User: My target is an SDR family NAD(P)-dependent oxidoreductase from an Anaerolineales bacterium, possibly just one domain: MINRKHLQGKVVVLISSGQAGSELAVFMAQQGADVALAYERDWRQTAVKTKQQVQALGQRCLLIGTATIDPDITNQIIEYAITIFGKMDAFIDLRVAD

The starting nanobody is: QVQLVESGGGLVQPGGSLRLSCAASGFTFDDSIMYWVRQAPGKGPEWLSHMVVYNGNTKYTDSVKGRFTISRDNAKNTLYLQMNSLKPDDTAVYYCVALVFEPGLEYYWGQGTQVTVSS

Folding the sequences together gives this model.
Amino acid sequence: MINRKHLQGKVVVLISSGQAGSELAVFMAQQGADVALAYERDWRQTAVKTKQQVQALGQRCLLIGTATIDPDITNQIIEYAITIFGKMDAFIDLRVAD
Amino acid sequence: QVQLVESGGGLVQPGGSLRLSCAASGFTFDDSIMYWVRQAPGKGPEWLSHMVVYNGNTKYTDSVKGRFTISRDNAKNTLYLQMNSLKPDDTAVYYCVALVFEPGLEYYWGQGTQVTVSS
């Protein structure tokens, strides 16, 4: 089917503290999205692996690493992602969903 | 580790041209925002121009717009500043600055290169 391209040309900004963020990033890249993935320091190894997976799918993955992510840094992440990609179509903070 | 090394500064007469280079290493150049910043004696820093390296988009401050051109060579991880129609007021130390997003969101500064515009 053609549903794998629902996100073609879209930019998704994700804040992740774990494996769920990795899985969502890969899933969205499979649908054609470019991804900005922000992570807290302890999750760098997972984020780097996720970037490799997104790149293998032919999509761009911008990693943004910080020690911790508070609301002010969250706003900076969104602004920088928009600056780099020119837009943001979705923003998902997986830390607060738990 | 992030390194930025500027070169190409020197003494030039008014109306002259110089091309500055900034060799970058230790980060993903394509994922950065690169800047040229200058600091004249006794003044605060002036942020002249930036480039979003991913897509090549640029902006310039009014004092250099039309005279200075920021560019890059991604194959060489190098940022450039072409400076034309130089004036004595352009005399300053010129710094290459990178906003790097990974492994930590931070600004990194080069050592600077001196540009002197004098008769």

Where do they meet?

Advisor: The site spans the target's strand from Leu62 to Gly65 and a helix bearing Tyr80 and Ile84, bordered by positively charged Arg44, Lys51 and Arg60. All three binder CDR loops take part. Numbering is sequential along each chain, with no antibody scheme. Every structure and outcome here comes from computed predictions, not measurements. Each design is compared with the best so far, called the reference.

User: Should I expect glutamate 102 to aspartate to boost binding?

Advisor: Yes, a large boost is predicted, and this becomes the reference. In CDR3, Glu102 forms a salt bridge with target Arg44, hydrogen-bonds to Tyr39, and rests against Tyr39 and Leu63. Aspartate keeps all of that except the packing against Tyr39. Its shorter reach may suit this pose, though the contacts hardly explain so large a gain.

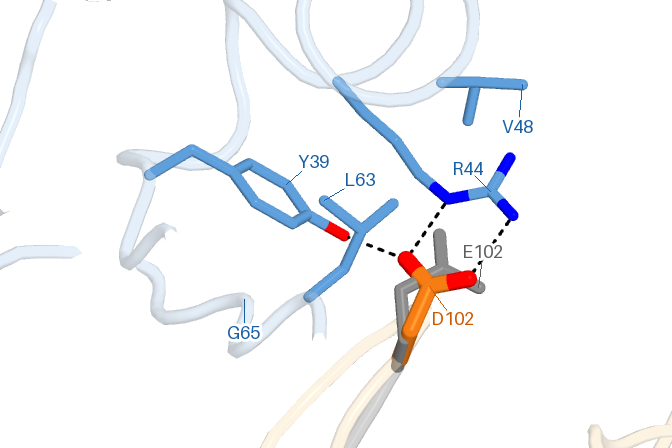
Glutamate 102 (gray) to aspartate (orange), with target Tyr39, Arg44 and Leu63 in blue. Each close-up shows one of several predicted models, with close polar atoms joined by dashes; the discussion ignores those that don't recur across predictions.

User: Would proline 103 to tryptophan hurt the binder's grip?

Advisor: Yes, it is predicted to weaken binding, so proline stays. Binder Pro103 touches target Arg44, and its backbone hydrogen-bonds to Tyr39. Tryptophan instead meets target Arg41, Thr66 and Ala67. The binder shifts, gaining some contacts but losing the bonds from its Asp30 and Asp31 to target Arg60, which may account for the decline.

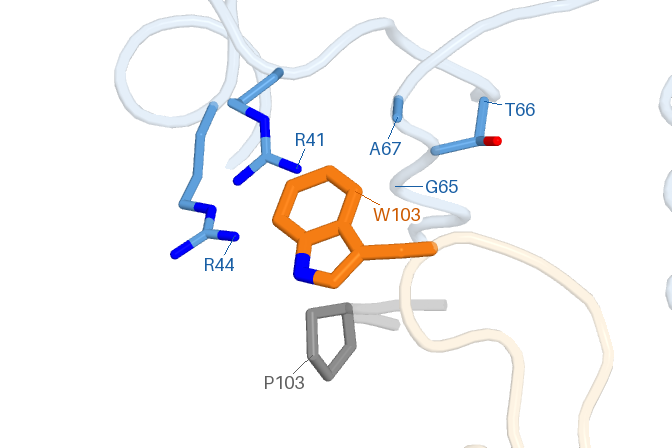
Proline 103 to tryptophan near target Arg41, Thr66 and Ala67, with the old binder laid onto the new pose.

User: Tell me plainly whether tyrosine 54 to lysine, leucine 105 to tyrosine and tyrosine 107 to serine together help or harm.

Advisor: They harm predicted binding badly, and none is kept. In the reference, binder Tyr54 lies against target Arg60. Binder Leu105 pairs backbones with target Gly65 and leans on Tyr80, which binder Tyr107 only grazes. The variant has no reliable placement, and this design alone cannot assign blame.

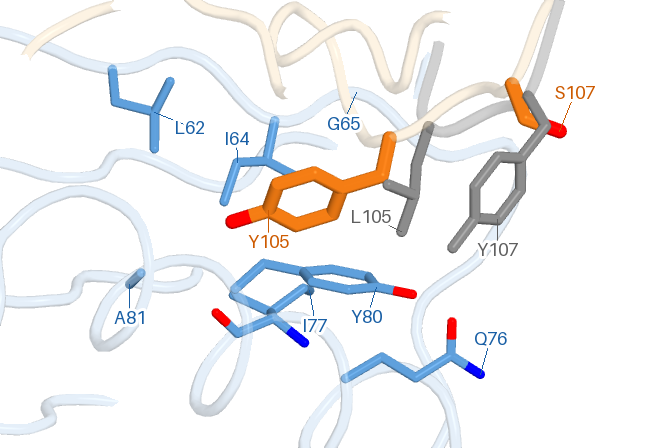
Leucine 105 to tyrosine and tyrosine 107 to serine on the earlier pose, near target Gly65 and Tyr80.

User: True or false: combining aspartate 31 to leucine, phenylalanine 101 to methionine and leucine 105 to phenylalanine makes a weaker binder.

Advisor: True, it is predicted to be far weaker, so the reference stands. Binder Asp31 forms salt bridges with target Lys51 and Arg60, which leucine cannot do. The other swaps alter side chains that meet target Tyr80. No dependable pose emerges, and lost charge, altered packing or both could be responsible.

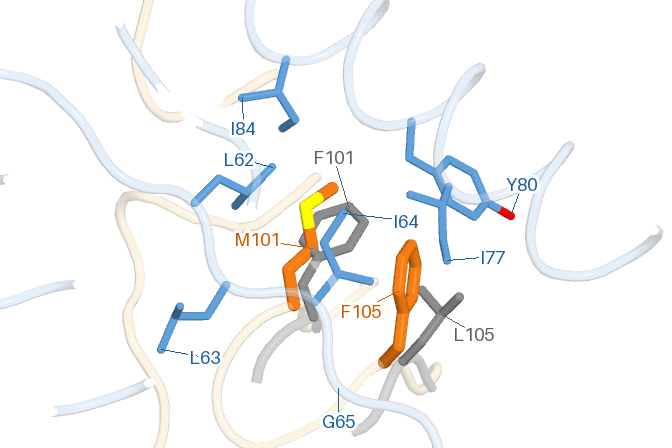
Leucine 105 to phenylalanine and phenylalanine 101 to methionine on the earlier pose, near target Ile64 and Tyr80.

User: Is binding preserved with tyrosine 54 to lysine alone?

Advisor: No, predicted binding is sharply reduced, and the swap is dropped. The binder's position becomes uncertain. This CDR2 tyrosine rests on target Arg60, so lysine probably brings two positive charges together. The swap is damaging enough without the changes at 105 and 107 that accompany it earlier.

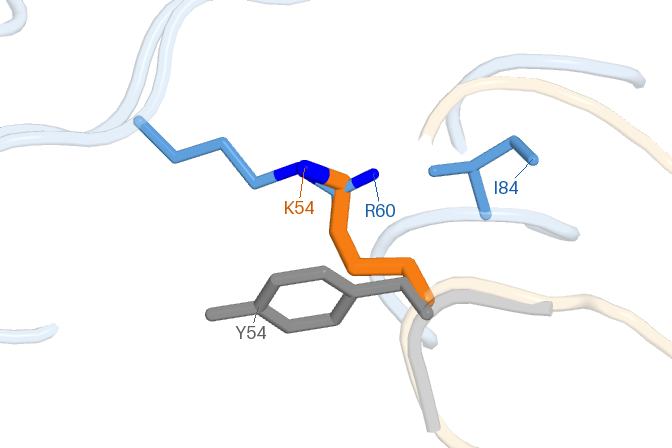
Tyrosine 54 to lysine on the earlier pose, beside target Arg60 and Ile84.

User: Should I expect proline 103 to glutamate to boost binding?

Advisor: No, expect about the same, so the reference keeps proline. Glutamate makes a salt bridge with target Arg44 but gives up the backbone bond to Tyr39. Elsewhere, new hydrogen bonds form while packing against target Leu62, Leu63 and Ile84 diminishes. The gains and losses may cancel.

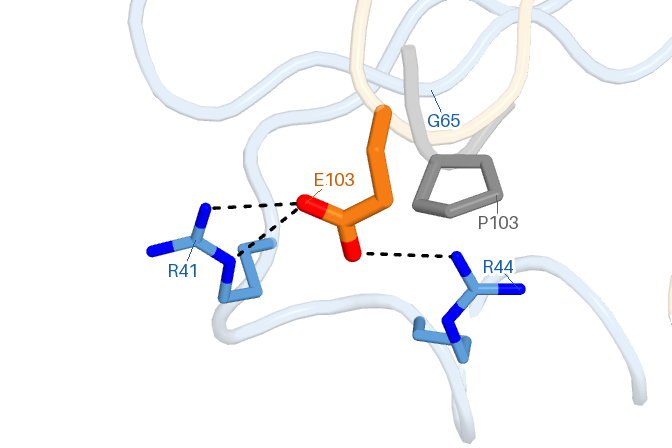
Proline 103 to glutamate near target Arg41 and Arg44, with the old binder laid onto the new pose.

User: Would phenylalanine 101 to methionine alone hurt the grip?

Advisor: Yes, modelled binding weakens, so phenylalanine stays. Either residue at this CDR3 position touches target Leu62, Ile64, Tyr80 and Ile84 and pairs backbones with Gly65. The contacts therefore don't explain the difference, but a flat, rigid ring may fill this hydrophobic patch better than a flexible chain.

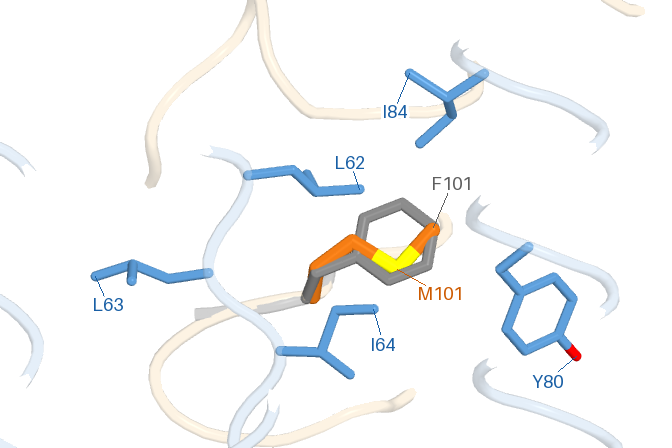
Phenylalanine 101 to methionine among target Leu62, Ile64, Tyr80 and Ile84.

User: Tell me plainly whether tyrosine 107 to leucine helps or harms.

Advisor: It harms predicted binding severely and is discarded. Binder Tyr107 only brushes target Tyr80, yet the leucine variant cannot be placed with confidence. So faint a contact doesn't explain that. Perhaps the tyrosine supports the shape of CDR3.

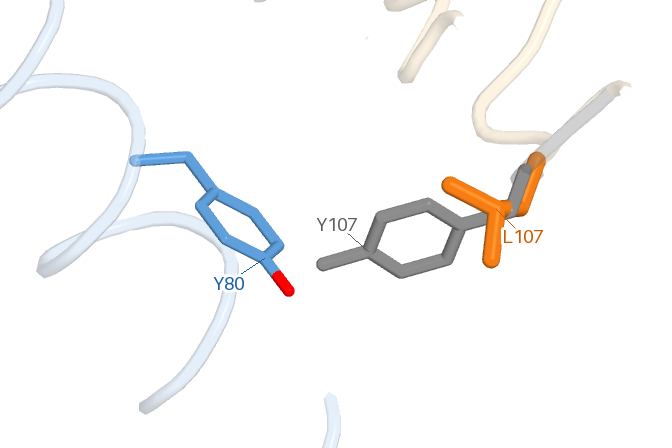
Tyrosine 107 to leucine on the earlier pose, near target Tyr80.

User: True or false: isoleucine 33 to serine makes a weaker binder.

Advisor: True, far weaker in the prediction, so isoleucine stays. This CDR1 residue sits against Thr83 and Ile84 on the target's helix. Small, polar serine probably cannot replace that nonpolar contact, and no convincing complex results.

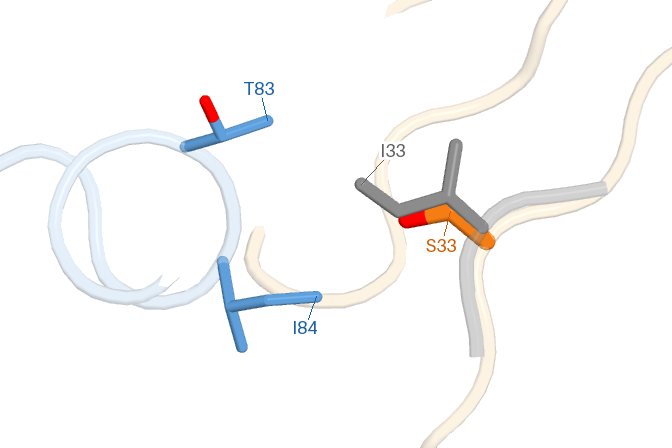
Isoleucine 33 to serine on the earlier pose, beside target Thr83 and Ile84.

User: Is binding preserved with tyrosine 54 to isoleucine?

Advisor: Preserved and improved, by prediction, making this the reference. Where tyrosine touches only target Arg60, isoleucine also reaches Leu62 and Phe85, and its backbone hydrogen-bonds to Arg60. A compact, branched hydrophobe seems to fit that nonpolar surface.

The pose shifts as well. Binder Asp30 and Asp31 release target Arg60, the former gaining a salt bridge to Lys51 and the latter a hydrogen bond to the Leu63 backbone. Binder Ile33 leaves target Thr83.

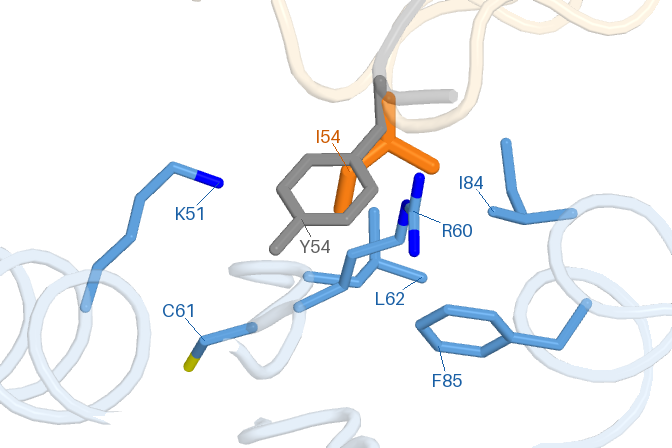
Tyrosine 54 to isoleucine near target Arg60, Leu62 and Phe85, with the old binder laid onto the new pose.

User: Should I expect proline 103 to tryptophan to boost binding on this reference?

Advisor: No, expect little change, and the reference stands. In the shifted pose, proline's backbone hydrogen-bonds to target Arg41. Tryptophan lies against that arginine instead, while binder Asp102 gains a hydrogen bond to target Tyr39. The same swap is harmful earlier, so its effect appears to depend on the surrounding pose.

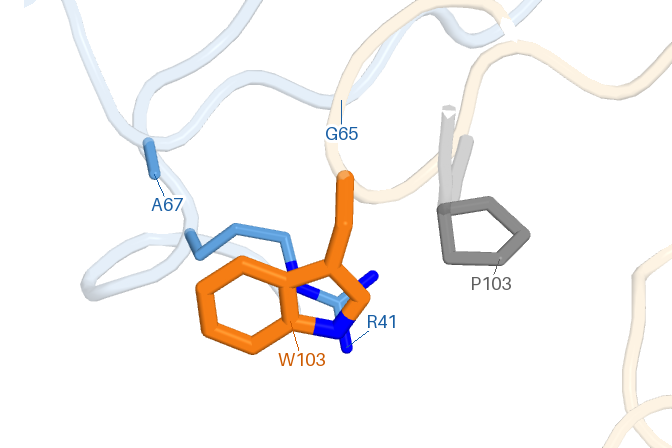
Proline 103 to tryptophan beside target Arg41, Gly65 and Ala67.

User: Would valine 52 to isoleucine hurt the grip?

Advisor: Yes, predicted binding falls steeply, so the swap is dropped. Val52 in CDR2 touches target Ile84, and the variant has no trustworthy pose. Isoleucine is just one carbon larger, which suggests there is little spare room here.

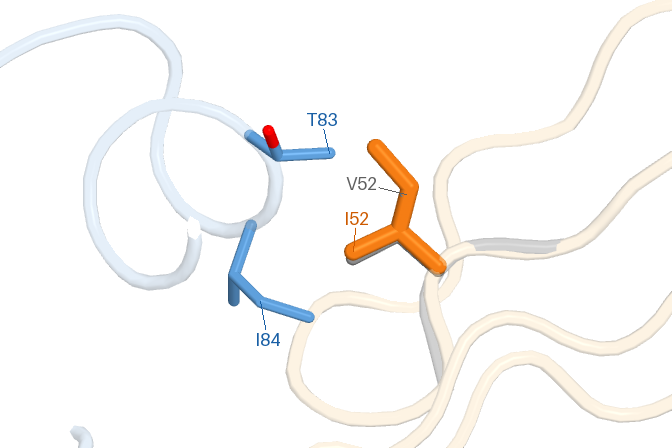
Valine 52 to isoleucine on the earlier pose, near target Thr83 and Ile84.

User: Tell me plainly whether aspartate 31 to isoleucine, valine 52 to alanine and isoleucine 54 to valine together help or harm.

Advisor: They do great harm in the prediction, and none carries forward. Binder Asp31 loses the carboxylate that bonds to target Lys51 and the Leu63 backbone. The other swaps shorten side chains touching target Ile84, Leu62 and Phe85. The complex is left unresolved, and the effects cannot be separated.

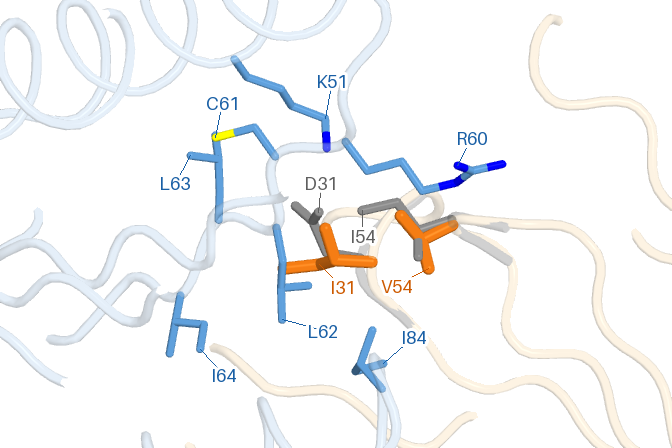
Aspartate 31 to isoleucine and isoleucine 54 to valine on the earlier pose, near target Lys51, Arg60 and Leu62.

User: True or false: phenylalanine 101 to leucine makes a weaker binder.

Advisor: True, it is expected to be much weaker, so phenylalanine stays. The ring now nestles among target Ile64, Gln76, Ile77 and Tyr80, whereas the leucine variant has no clear placement. As with methionine, being hydrophobic seems insufficient without the ring's size and shape.

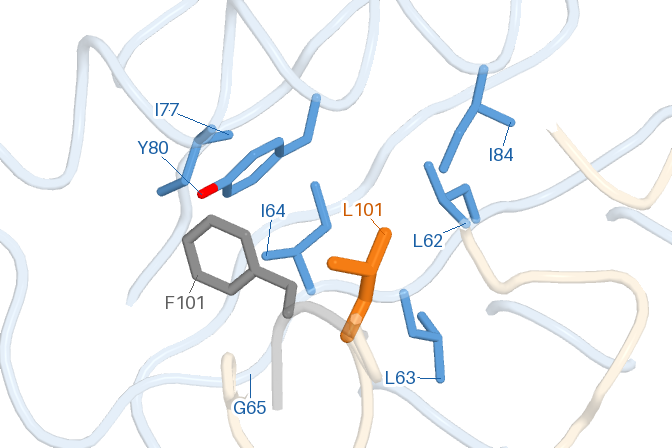
Phenylalanine 101 to leucine among target Ile64, Ile77 and Tyr80.

User: Is binding preserved with valine 52 to threonine, aspartate 102 to glutamate and proline 103 to tryptophan?

Advisor: Preserved and improved in the prediction, and all three enter the reference. Threonine, close to valine in size, keeps the contact with target Ile84. Binder Asp102 forms a salt bridge with target Arg41 and touches Gly65, while glutamate pairs with Arg44 instead. At 103, a backbone bond to target Arg41 gives way to one with the Gly65 backbone, which binder Gly104 now also bonds to. Binder Ile33 gains contact with target Tyr80.

Closer backbone pairing along the strand may be the benefit, but no single swap can take the credit.

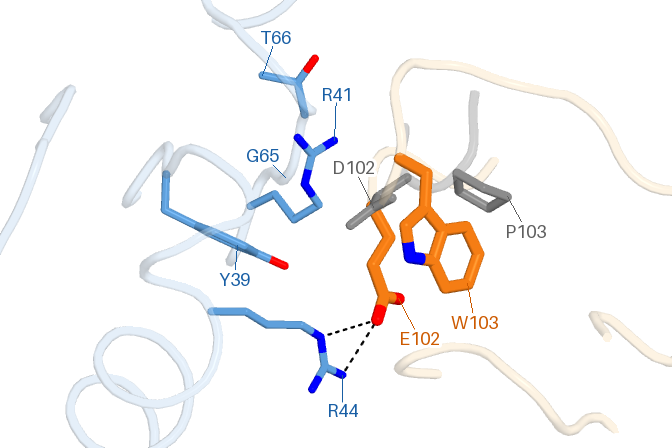
Aspartate 102 to glutamate and proline 103 to tryptophan near target Arg41, Arg44 and Gly65.

User: Should I expect isoleucine 33 to threonine to boost binding?

Advisor: No, expect a steep decline, so isoleucine stays. It lies against target Tyr80 and Ile84, and with threonine the binder cannot be positioned reliably. Threonine keeps the branching but, like serine, is smaller and more polar, suggesting that this spot needs nonpolar bulk.

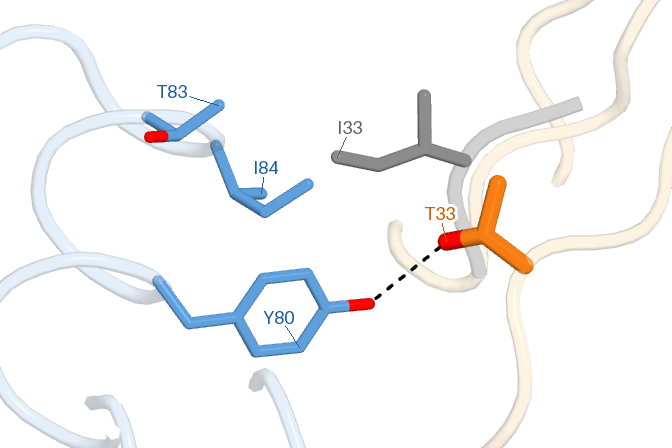
Isoleucine 33 to threonine beside target Tyr80, Thr83 and Ile84.

User: Would phenylalanine 101 to aspartate hurt the grip?

Advisor: Yes, predicted binding weakens greatly, and the reference stands. The ring's contacts with target Ile64, Gln76, Ile77 and Tyr80 give way to an uncertain pose. Aspartate removes the ring and would put a charge in a largely hydrophobic patch, where shedding water is probably costly.

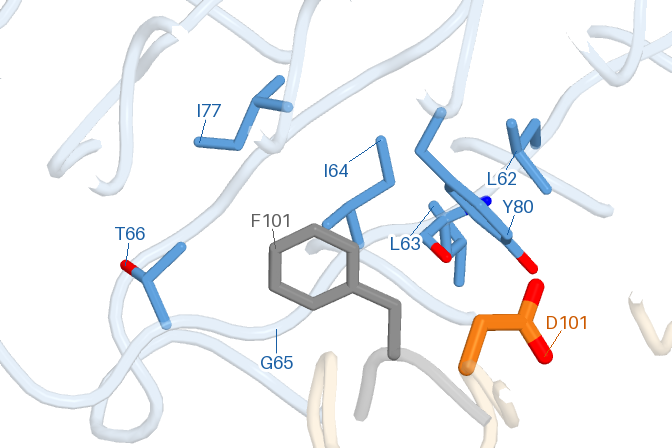
Phenylalanine 101 to aspartate among target Ile64, Ile77 and Tyr80.

User: Which design is best overall?

Advisor: The current reference: QVQLVESGGGLVQPGGSLRLSCAASGFTFDDSIMYWVRQAPGKGPEWLSHMTVINGNTKYTDSVKGRFTISRDNAKNTLYLQMNSLKPDDTAVYYCVALVFEWGLEYYWGQGTQVTVSS

It carries valine 52 to threonine, tyrosine 54 to isoleucine and proline 103 to tryptophan, with position 102 back at its original glutamate. It is predicted to bind far better than the start, and its interface is modelled with confidence.

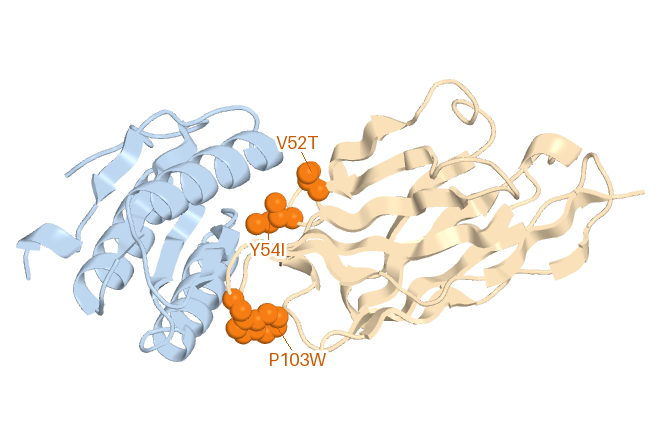
The whole final complex, target pale blue and binder pale orange, with side chains that differ from the start as orange spheres.

User: What does this target want from a binder?

Advisor: The predictions favor a hydrophobic center: an aromatic ring at binder 101 against target Ile64, Ile77 and Tyr80, isoleucine at 33 against target Tyr80 and Ile84, and isoleucine at 54 against target Leu62 and Phe85. Binder position 52 suits something the size of valine or threonine.

Around that center, they favor acidic residues, with binder Asp30 and Asp31 facing target Lys51, and aspartate or glutamate at 102 facing a target arginine. The CDR3 backbone pairs with target Gly65, while the choice of side chain at 103 depends on context.

They argue against lysine at 54, small polar residues at 33, extra bulk at 52 and losing the ring at 101. Replacing binder Asp31 or Leu105 also fares poorly, though only combined swaps test those positions. They also favor keeping binder Tyr107, despite how little it touches the target.